Scientist: The starting design is an antibody Fv against a bacterial MIP18 family-like domain-containing protein.

The target sequence is: MSETLEMKPASEEELREALYDVVDPELGIDVVNLGLIYGIHIDDSNVATIDMTLTSAACPLTDVIEDQAKSATDGLVSELRINWVWMPPWGPDKITDDGREQLRALGFNV

The starting design is: VH: EVQLLESGGGLVQPGGSLRLSCAASGFIFSNFAMSWVRQAPGKGLEWVSAIRKDGGSTYYADSVKGRFTISRDNSKNTLYLQMNSLRAEDTAVYYCAKDYLGILAWDFWGQGTLVTVSS VL: DIQMTQSPSSLSASVGDRVTITCRASQSIDSFLNWYQQKPGKAPKLLIYAAIYLQSGVPSRFSGSGSGTDFTLTISSLQPEDFATYYCQQTVTYPFTFGQGTKVEIK

Structure prediction before any mutation:
Amino acid sequence: MSETLEMKPASEEELREALYDVVDPELGIDVVNLGLIYGIHIDDSNVATIDMTLTSAACPLTDVIEDQAKSATDGLVSELRINWVWMPPWGPDKITDDGREQLRALGFNV
Amino acid sequence: EVQLLESGGGLVQPGGSLRLSCAASGFIFSNFAMSWVRQAPGKGLEWVSAIRKDGGSTYYADSVKGRFTISRDNSKNTLYLQMNSLRAEDTAVYYCAKDYLGILAWDFWGQGTLVTVSS
Amino acid sequence: DIQMTQSPSSLSASVGDRVTITCRASQSIDSFLNWYQQKPGKAPKLLIYAAIYLQSGVPSRFSGSGSGTDFTLTISSLQPEDFATYYCQQTVTYPFTFGQGTKVEIK
């Protein structure tokens, strides 16, 4: 039997949808609604690389977010990688309308 | 309306101890990281300490590490700074400050409490 | 520790002047820089965060620019209420150091 992969290649849309399950522990809402995803790249081996930022570079939570992302995309990709990026700088203008509503319910002024 | 009110400052001898409190209201205290910043008379701002929202991680300036302990009681909406082994150079107004969106930008500050360390 | 050096340490300006304050970091801090305003006897007030974003309620005459090691706070038309001391602060790593301050006085 061939060792060829049997799963269909993941799409960017499928990966973005899965990333709604990844929650920023500082703010308590998902990384998609926070606007923390700067890019999604899938190579010929079905390896996904997510260009992602955080609200602070001093935050020790990259491992937590990476673990959530790997869990959320299990079964969609052969491997998930996070490429942490800090440019352009993140600001609240990147938050979606739904993200702002959720943050206001948690008491954030956005 | 966010309010932060520091208390517990006063005159203390070198080597003494003080405990500062910061009473918070007008926001969900347990959702926000908090910080202490001090300002010696006539001088600039100096970051002292920070604590994450659940109290699980604390951070200190080298000048206070080992002598000061930041803590919080989320059930009482209160931030604390225990200051031990006080020195003259610790003389300052101490401000508590609230983080904005986890970006380490302090969008609200108390009016401060004065600590004077003098013989 | 990352050293933050502000220039000038003080300046005098007239109402309506364009005022520029610079802040230099001893190593790259990307865009992790905040600007604060402090008036005598008062607590600091956040003006700019992430080098470029204007805090809610801050007048649009304030703006921030720069990345890496060199940053600028600009007041496009100085108003009487802008006489204060201005501080930059890096937040890329602890200790989250401040610049020494720039005092802006009325001429």

How does it sit?

Colleague: Every structure and outcome here comes from computation, not from experiment. Numbering runs sequentially along each chain, and residues without a VH or VL label are the target's. In CDR-H3, VH L101 lies against target W90, P92, F108 and V110. VH R52 forms a salt bridge with E26, while VL F32 rests on S56, A57 and W86.

Scientist: We'll call the running best the parent sequence. What do VH Y100->H and VL D30->Y do?

Colleague: VH Y100 hydrogen-bonds to the N109 backbone, and VL D30 only grazes W86. The mutant ranks better and becomes the parent sequence. Histidine loses the bond, but the new tyrosine lies against W86 and M87. VH I28 also reaches G107, and VL Y53 bonds to D93. The added packing may outweigh the loss, though neither replacement is isolated.

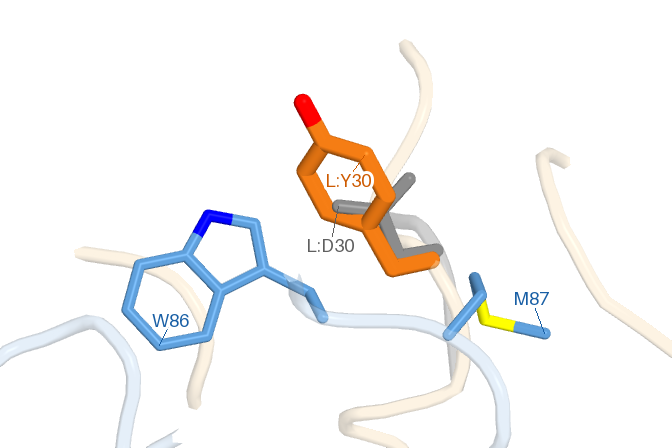
VL D30->Y beside target W86 and M87, with the old side chain gray, the new one orange and target residues blue. The close-ups each come from a single predicted structure, whose polar contacts are dashed; the discussion ignores those that don't recur across predictions.

Scientist: How about VL Y30->K with VL I52->V?

Colleague: The tyrosine covers W86 and M87, and the isoleucine touches P89. This pair is predicted to weaken binding greatly. No reliable pose emerges, so lost hydrophobic packing is only a guess.

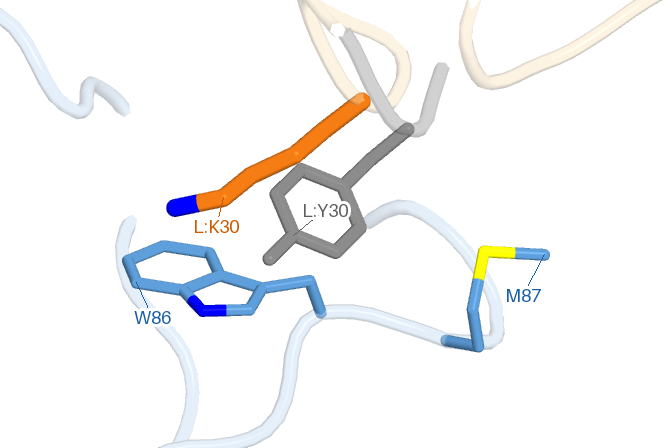
VL Y30->K near target W86 and M87.

Scientist: And VH I103->M alone?

Colleague: This CDR-H3 isoleucine contacts T55 and W90. The replacement is predicted to strengthen binding and is kept. Methionine retains only W90, and VL I52 and VL Y53 stop packing against P89. Its flexibility may ease the fit, but the contacts don't explain the gain.

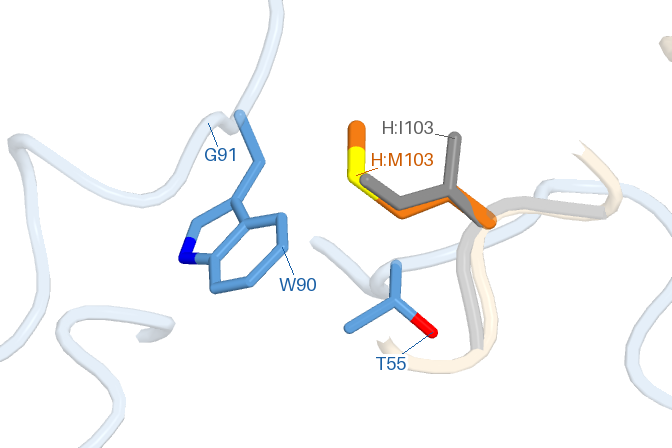
VH I103->M with target T55, W90 and G91.

Scientist: What happens with VL V92->D?

Colleague: That CDR-L3 valine just brushes A57 and A58. The mutant ranks about level, so the parent sequence stays. Aspartate makes the same faint contact, suggesting a peripheral position.

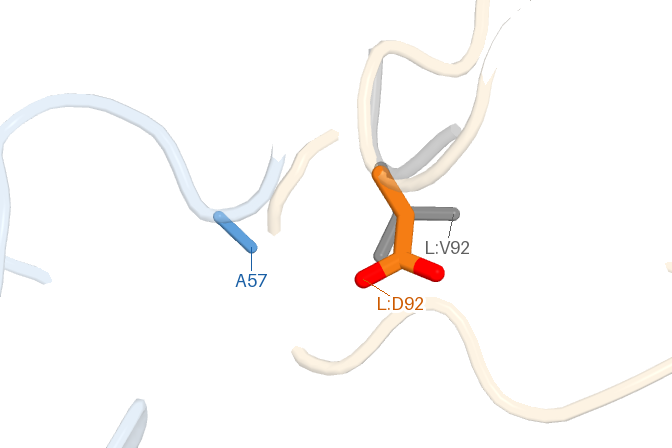
VL V92->D beside target A57.

Scientist: What about VH I28->L, in CDR-H1?

Colleague: Isoleucine rests on G107. Predicted binding is essentially unchanged, and the replacement isn't kept. Leucine meets G107 too, so these similar side chains seem interchangeable here.

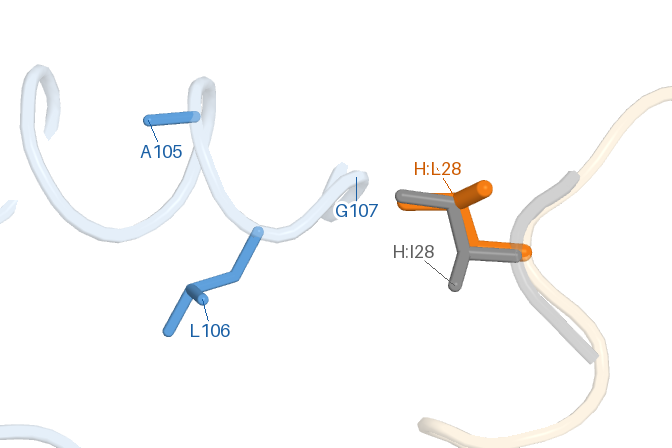
VH I28->L near target A105, L106 and G107.

Scientist: Suppose we combine VH R52->H and VL A50->I.

Colleague: The CDR-H2 arginine pairs with E26, bonds to the A58 backbone and leans on P60. The alanine skims P89 and W90. Together the replacements are expected to hurt badly. Histidine touches and hydrogen-bonds to E26 alone, isoleucine meets P89, and VL Y53 loses W90. Giving up arginine's charge and reach is a plausible cause, though the bulkier isoleucine may contribute.

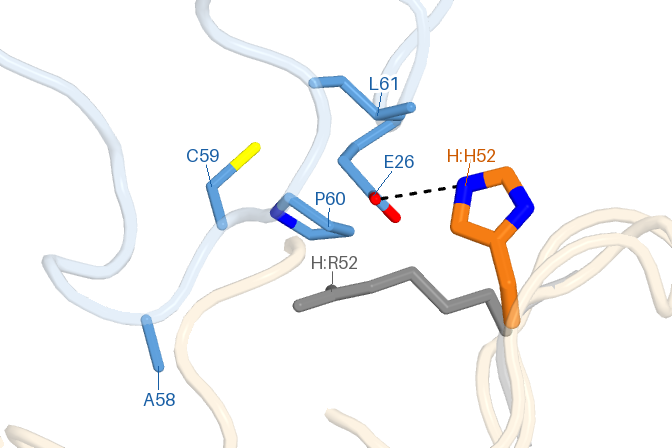
VH R52->H among target E26, A58, P60 and L61.

Scientist: How do VH Y59->I and VL Y30->G fare?

Colleague: VH Y59 hardly reaches P60, whereas VL Y30 covers W86 and M87. The mutant ranks far worse. Neither new residue holds a lasting contact, although VH M103 gains T55. Glycine has no side chain to cover the tyrosine's patch, which probably accounts for some of the drop.

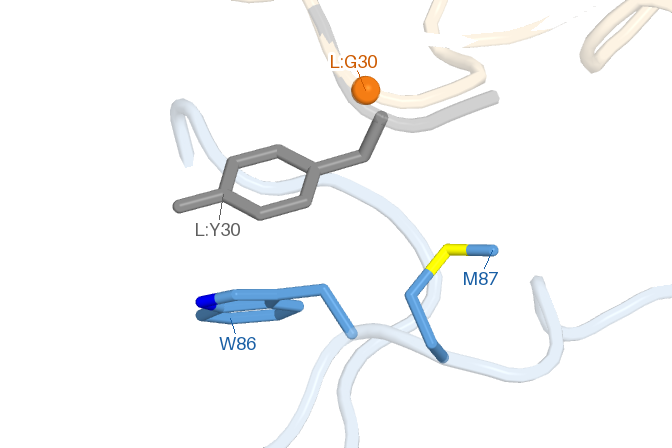
VL Y30->G beside target W86 and M87.

Scientist: What of VH R52->W, VH L101->P and VL V92->N together?

Colleague: Arginine engages E26, A58 and P60, leucine sits against P92, F108 and V110, and valine grazes A57 and A58. Binding is predicted to weaken sharply, with no dependable pose. Tryptophan cannot form a salt bridge and proline might distort CDR-H3, but their effects can't be separated.

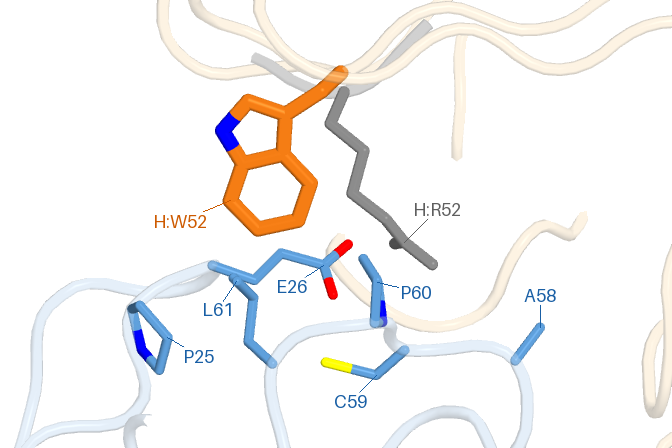
VH R52->W with target E26, A58, P60 and L61.

Scientist: And VL F32->D with VL F96->A?

Colleague: The first ring contacts S56, A57 and W86, and the second A58. This mutant ranks much worse. Aspartate only brushes A57, and alanine makes no stable contact. VH L104 loses S56 and VL Y53 loses W90. New backbone bonds join VH L101 to T55 and VL T91 to S56, and VH M103 reaches T55, but these apparently cannot replace the aromatic packing.

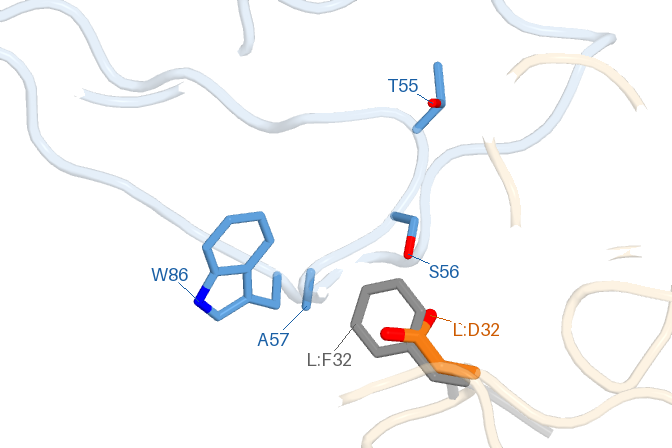
VL F32->D near target S56, A57 and W86.

Scientist: What do VH N31->R and VL Y53->R give?

Colleague: Asparagine bonds to the L106 backbone and touches F108. The CDR-L2 tyrosine lies along W90 through D93, hydrogen-bonding to D93. The pair is expected to hurt considerably. VH R31 keeps the old contacts and adds packing with L106. VL R53 bonds to the P89 and W90 backbones and forms a salt bridge with D93, but sits near positive K94. VH R52 also loses P60, and VL Y30 loses M87. Repulsion and lost packing may outweigh the new bonds.

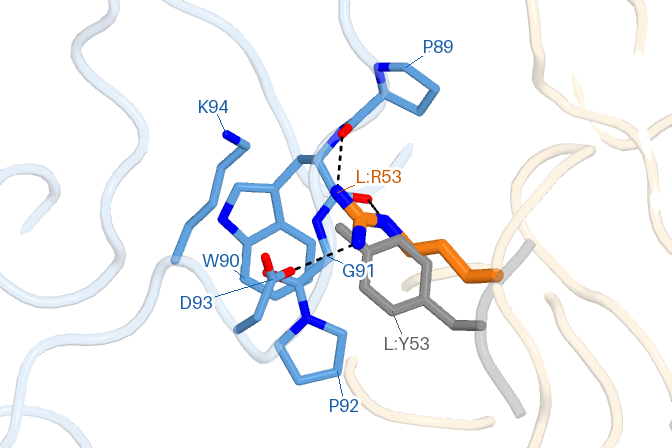
VL Y53->R along target P89 through K94.

Scientist: Consider VH M103->I, VH L104->D and VL Y30->N.

Colleague: Methionine touches W90, leucine S56, and tyrosine W86 and M87. The mutant ranks worse. Isoleucine contacts T55 and W90, aspartate hydrogen-bonds to S56, and asparagine keeps both of tyrosine's partners. VL I52 regains P89, while VL Y53 trades P92 packing for a bond to the P89 backbone. Undoing the favorable methionine likely contributes, though the other two may as well.

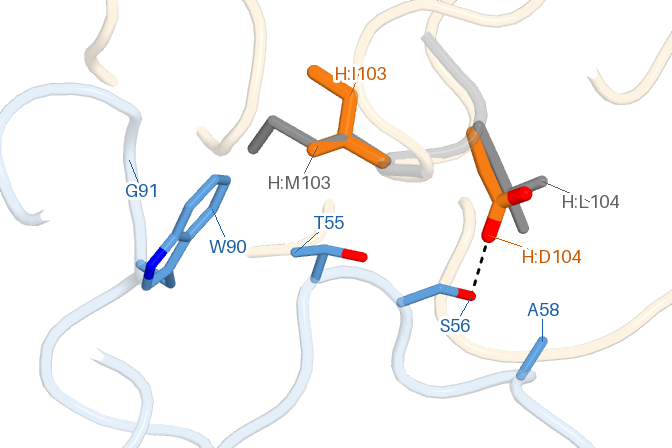
VH M103->I and VH L104->D with target T55, S56 and W90.

Scientist: What does VH N31->W do by itself?

Colleague: The asparagine has its L106 backbone bond and F108 contact. Replacing it is predicted to weaken binding. Tryptophan spreads over G28, L106 and F108 without that bond. Again VL I52 gains P89, and VL Y53 swaps P92 for the P89 backbone. A compact polar group seems to suit this spot better than bulk.

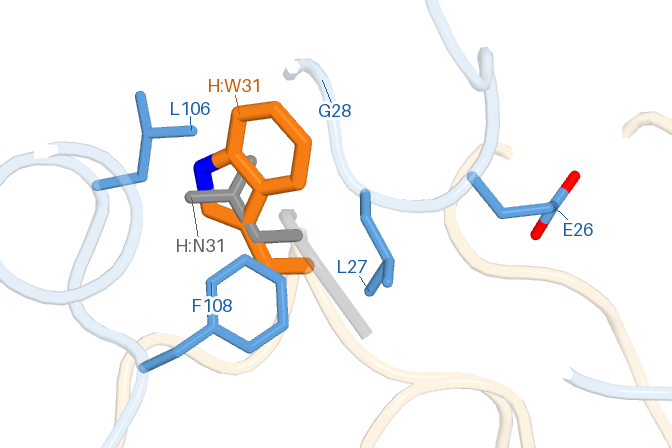
VH N31->W beside target G28, L106 and F108.

Scientist: How about VH F32->W, VH R52->S and VH G102->Y?

Colleague: Phenylalanine rests on G107 and F108, arginine holds E26, A58 and P60, and glycine's backbone bonds to T55. The combination ranks far worse and cannot be placed with confidence. Serine would forfeit the salt bridge, and the added bulk might crowd the interface.

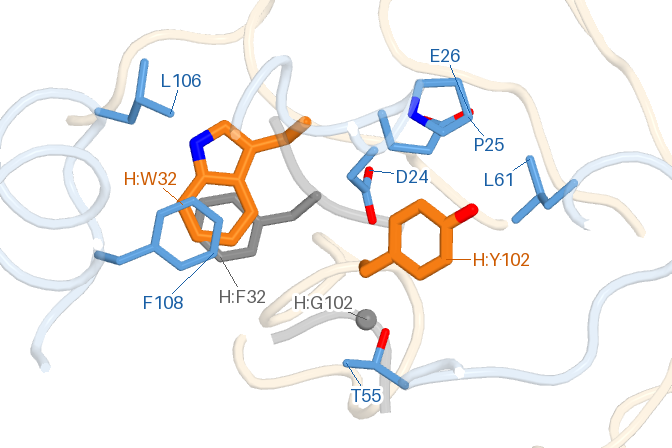
VH G102->Y and VH F32->W near target E26, T55, L61 and F108.

Scientist: And VL Y94->R?

Colleague: This CDR-L3 tyrosine sits against A58. The replacement is expected to hurt a great deal. Arginine bonds to the A58 backbone, but VH R52 loses P60 and VH K53 loses a bond to the P25 backbone. The ring may therefore help position CDR-H2.

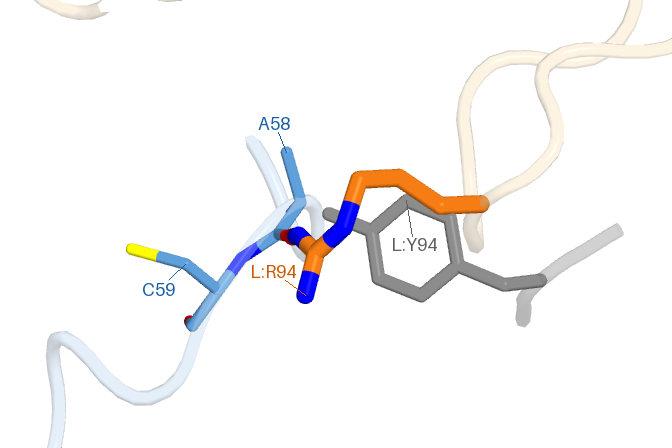
VL Y94->R beside target A58 and C59.

Scientist: What follows from VH N31->A, VL Y53->K and VL V92->S?

Colleague: Asparagine engages L106 and F108, tyrosine spans W90 through D93, and valine skims A57 and A58. These replacements are predicted to weaken binding severely. Without a trustworthy pose, one can only suspect the missing amide and ring.

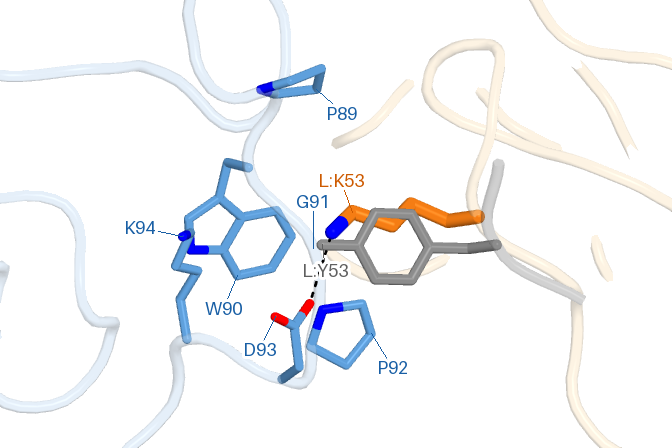
VL Y53->K along target P89 through K94.

Scientist: What about VH H100->Y, VL S31->A and VL V92->D?

Colleague: Histidine grazes N109, serine contacts P89, and valine brushes A57 and A58. The mutant ranks better, and all three enter the parent sequence. Tyrosine restores the N109 backbone bond, alanine meets M87 and P89, and aspartate stays marginal. VL I52 regains P89, and VL Y53 bonds to the G91 backbone. Since aspartate alone made little difference, the restored bond and nonpolar packing are likelier explanations, though neither is isolated.

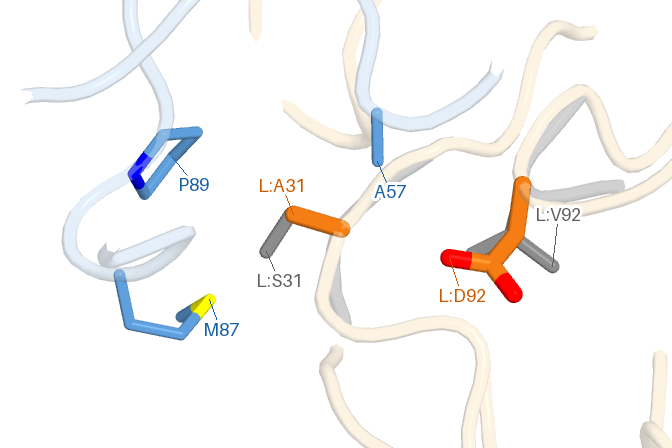
VL S31->A and VL V92->D with target A57, M87 and P89.

Scientist: And VH S57->L?

Colleague: This CDR-H2 serine scarcely reaches P60. The ranking is about the same, so the parent sequence stands. Leucine does settle against P60, but that contact apparently adds little.

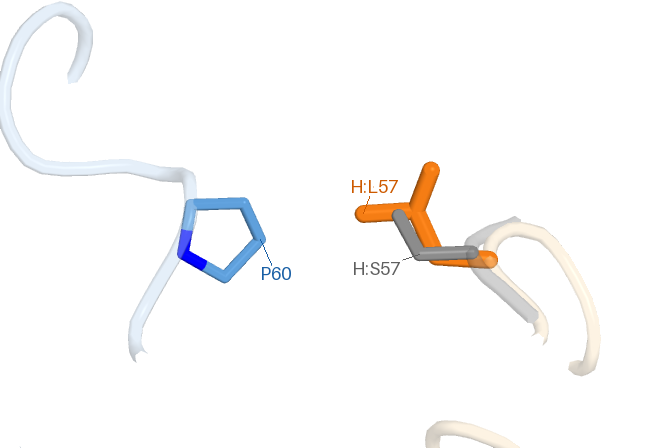
VH S57->L beside target P60.

Scientist: Which design comes out best overall?

Colleague: The one carrying VH I103->M, VL D30->Y, VL S31->A and VL V92->D, with VH Y100 restored. It ranks far better than the start, and its interface is confidently predicted.

Its sequence is: VH: EVQLLESGGGLVQPGGSLRLSCAASGFIFSNFAMSWVRQAPGKGLEWVSAIRKDGGSTYYADSVKGRFTISRDNSKNTLYLQMNSLRAEDTAVYYCAKDYLGMLAWDFWGQGTLVTVSS VL: DIQMTQSPSSLSASVGDRVTITCRASQSIYAFLNWYQQKPGKAPKLLIYAAIYLQSGVPSRFSGSGSGTDFTLTISSLQPEDFATYYCQQTDTYPFTFGQGTKVEIK

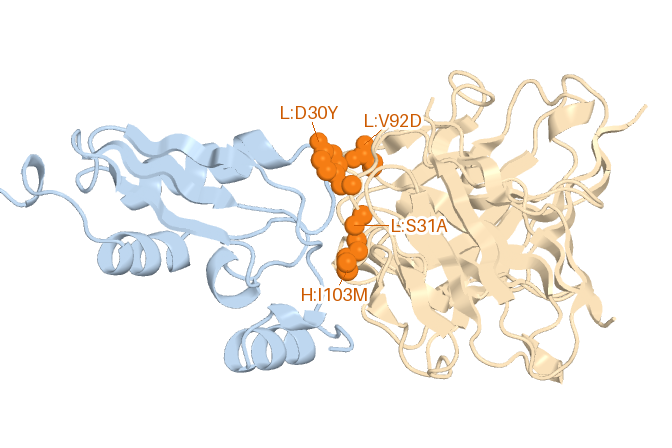
The whole final complex, with the target pale blue, the binder pale orange and side chains that differ from the start as orange spheres.

Scientist: So what does this target want from a binder?

Colleague: The predictions favor aromatic rings on its exposed patches: VL Y30 and VL F32 around W86, VL Y53 along W90 through D93, and VL Y94 and VL F96 at A58. In CDR-H3 they favor nonpolar VH L101 and flexible VH M103 near W90, with small VH G102 at T55. Polar anchors complete the modelled interface: positive VH R52 at E26, compact VH N31 at the L106 backbone, and VH Y100 at the N109 backbone. Single replacements support VH M103, VH N31 and VL Y94 most directly, while the rest depends on contacts and combined changes.

VH positions 28 and 57 and VL position 92 look tolerant. The predictions argue against trading the VL rings for charged or tiny residues, removing the E26 salt bridge, adding bulk at VH position 31, or placing positive charge near K94, even when new hydrogen bonds appear.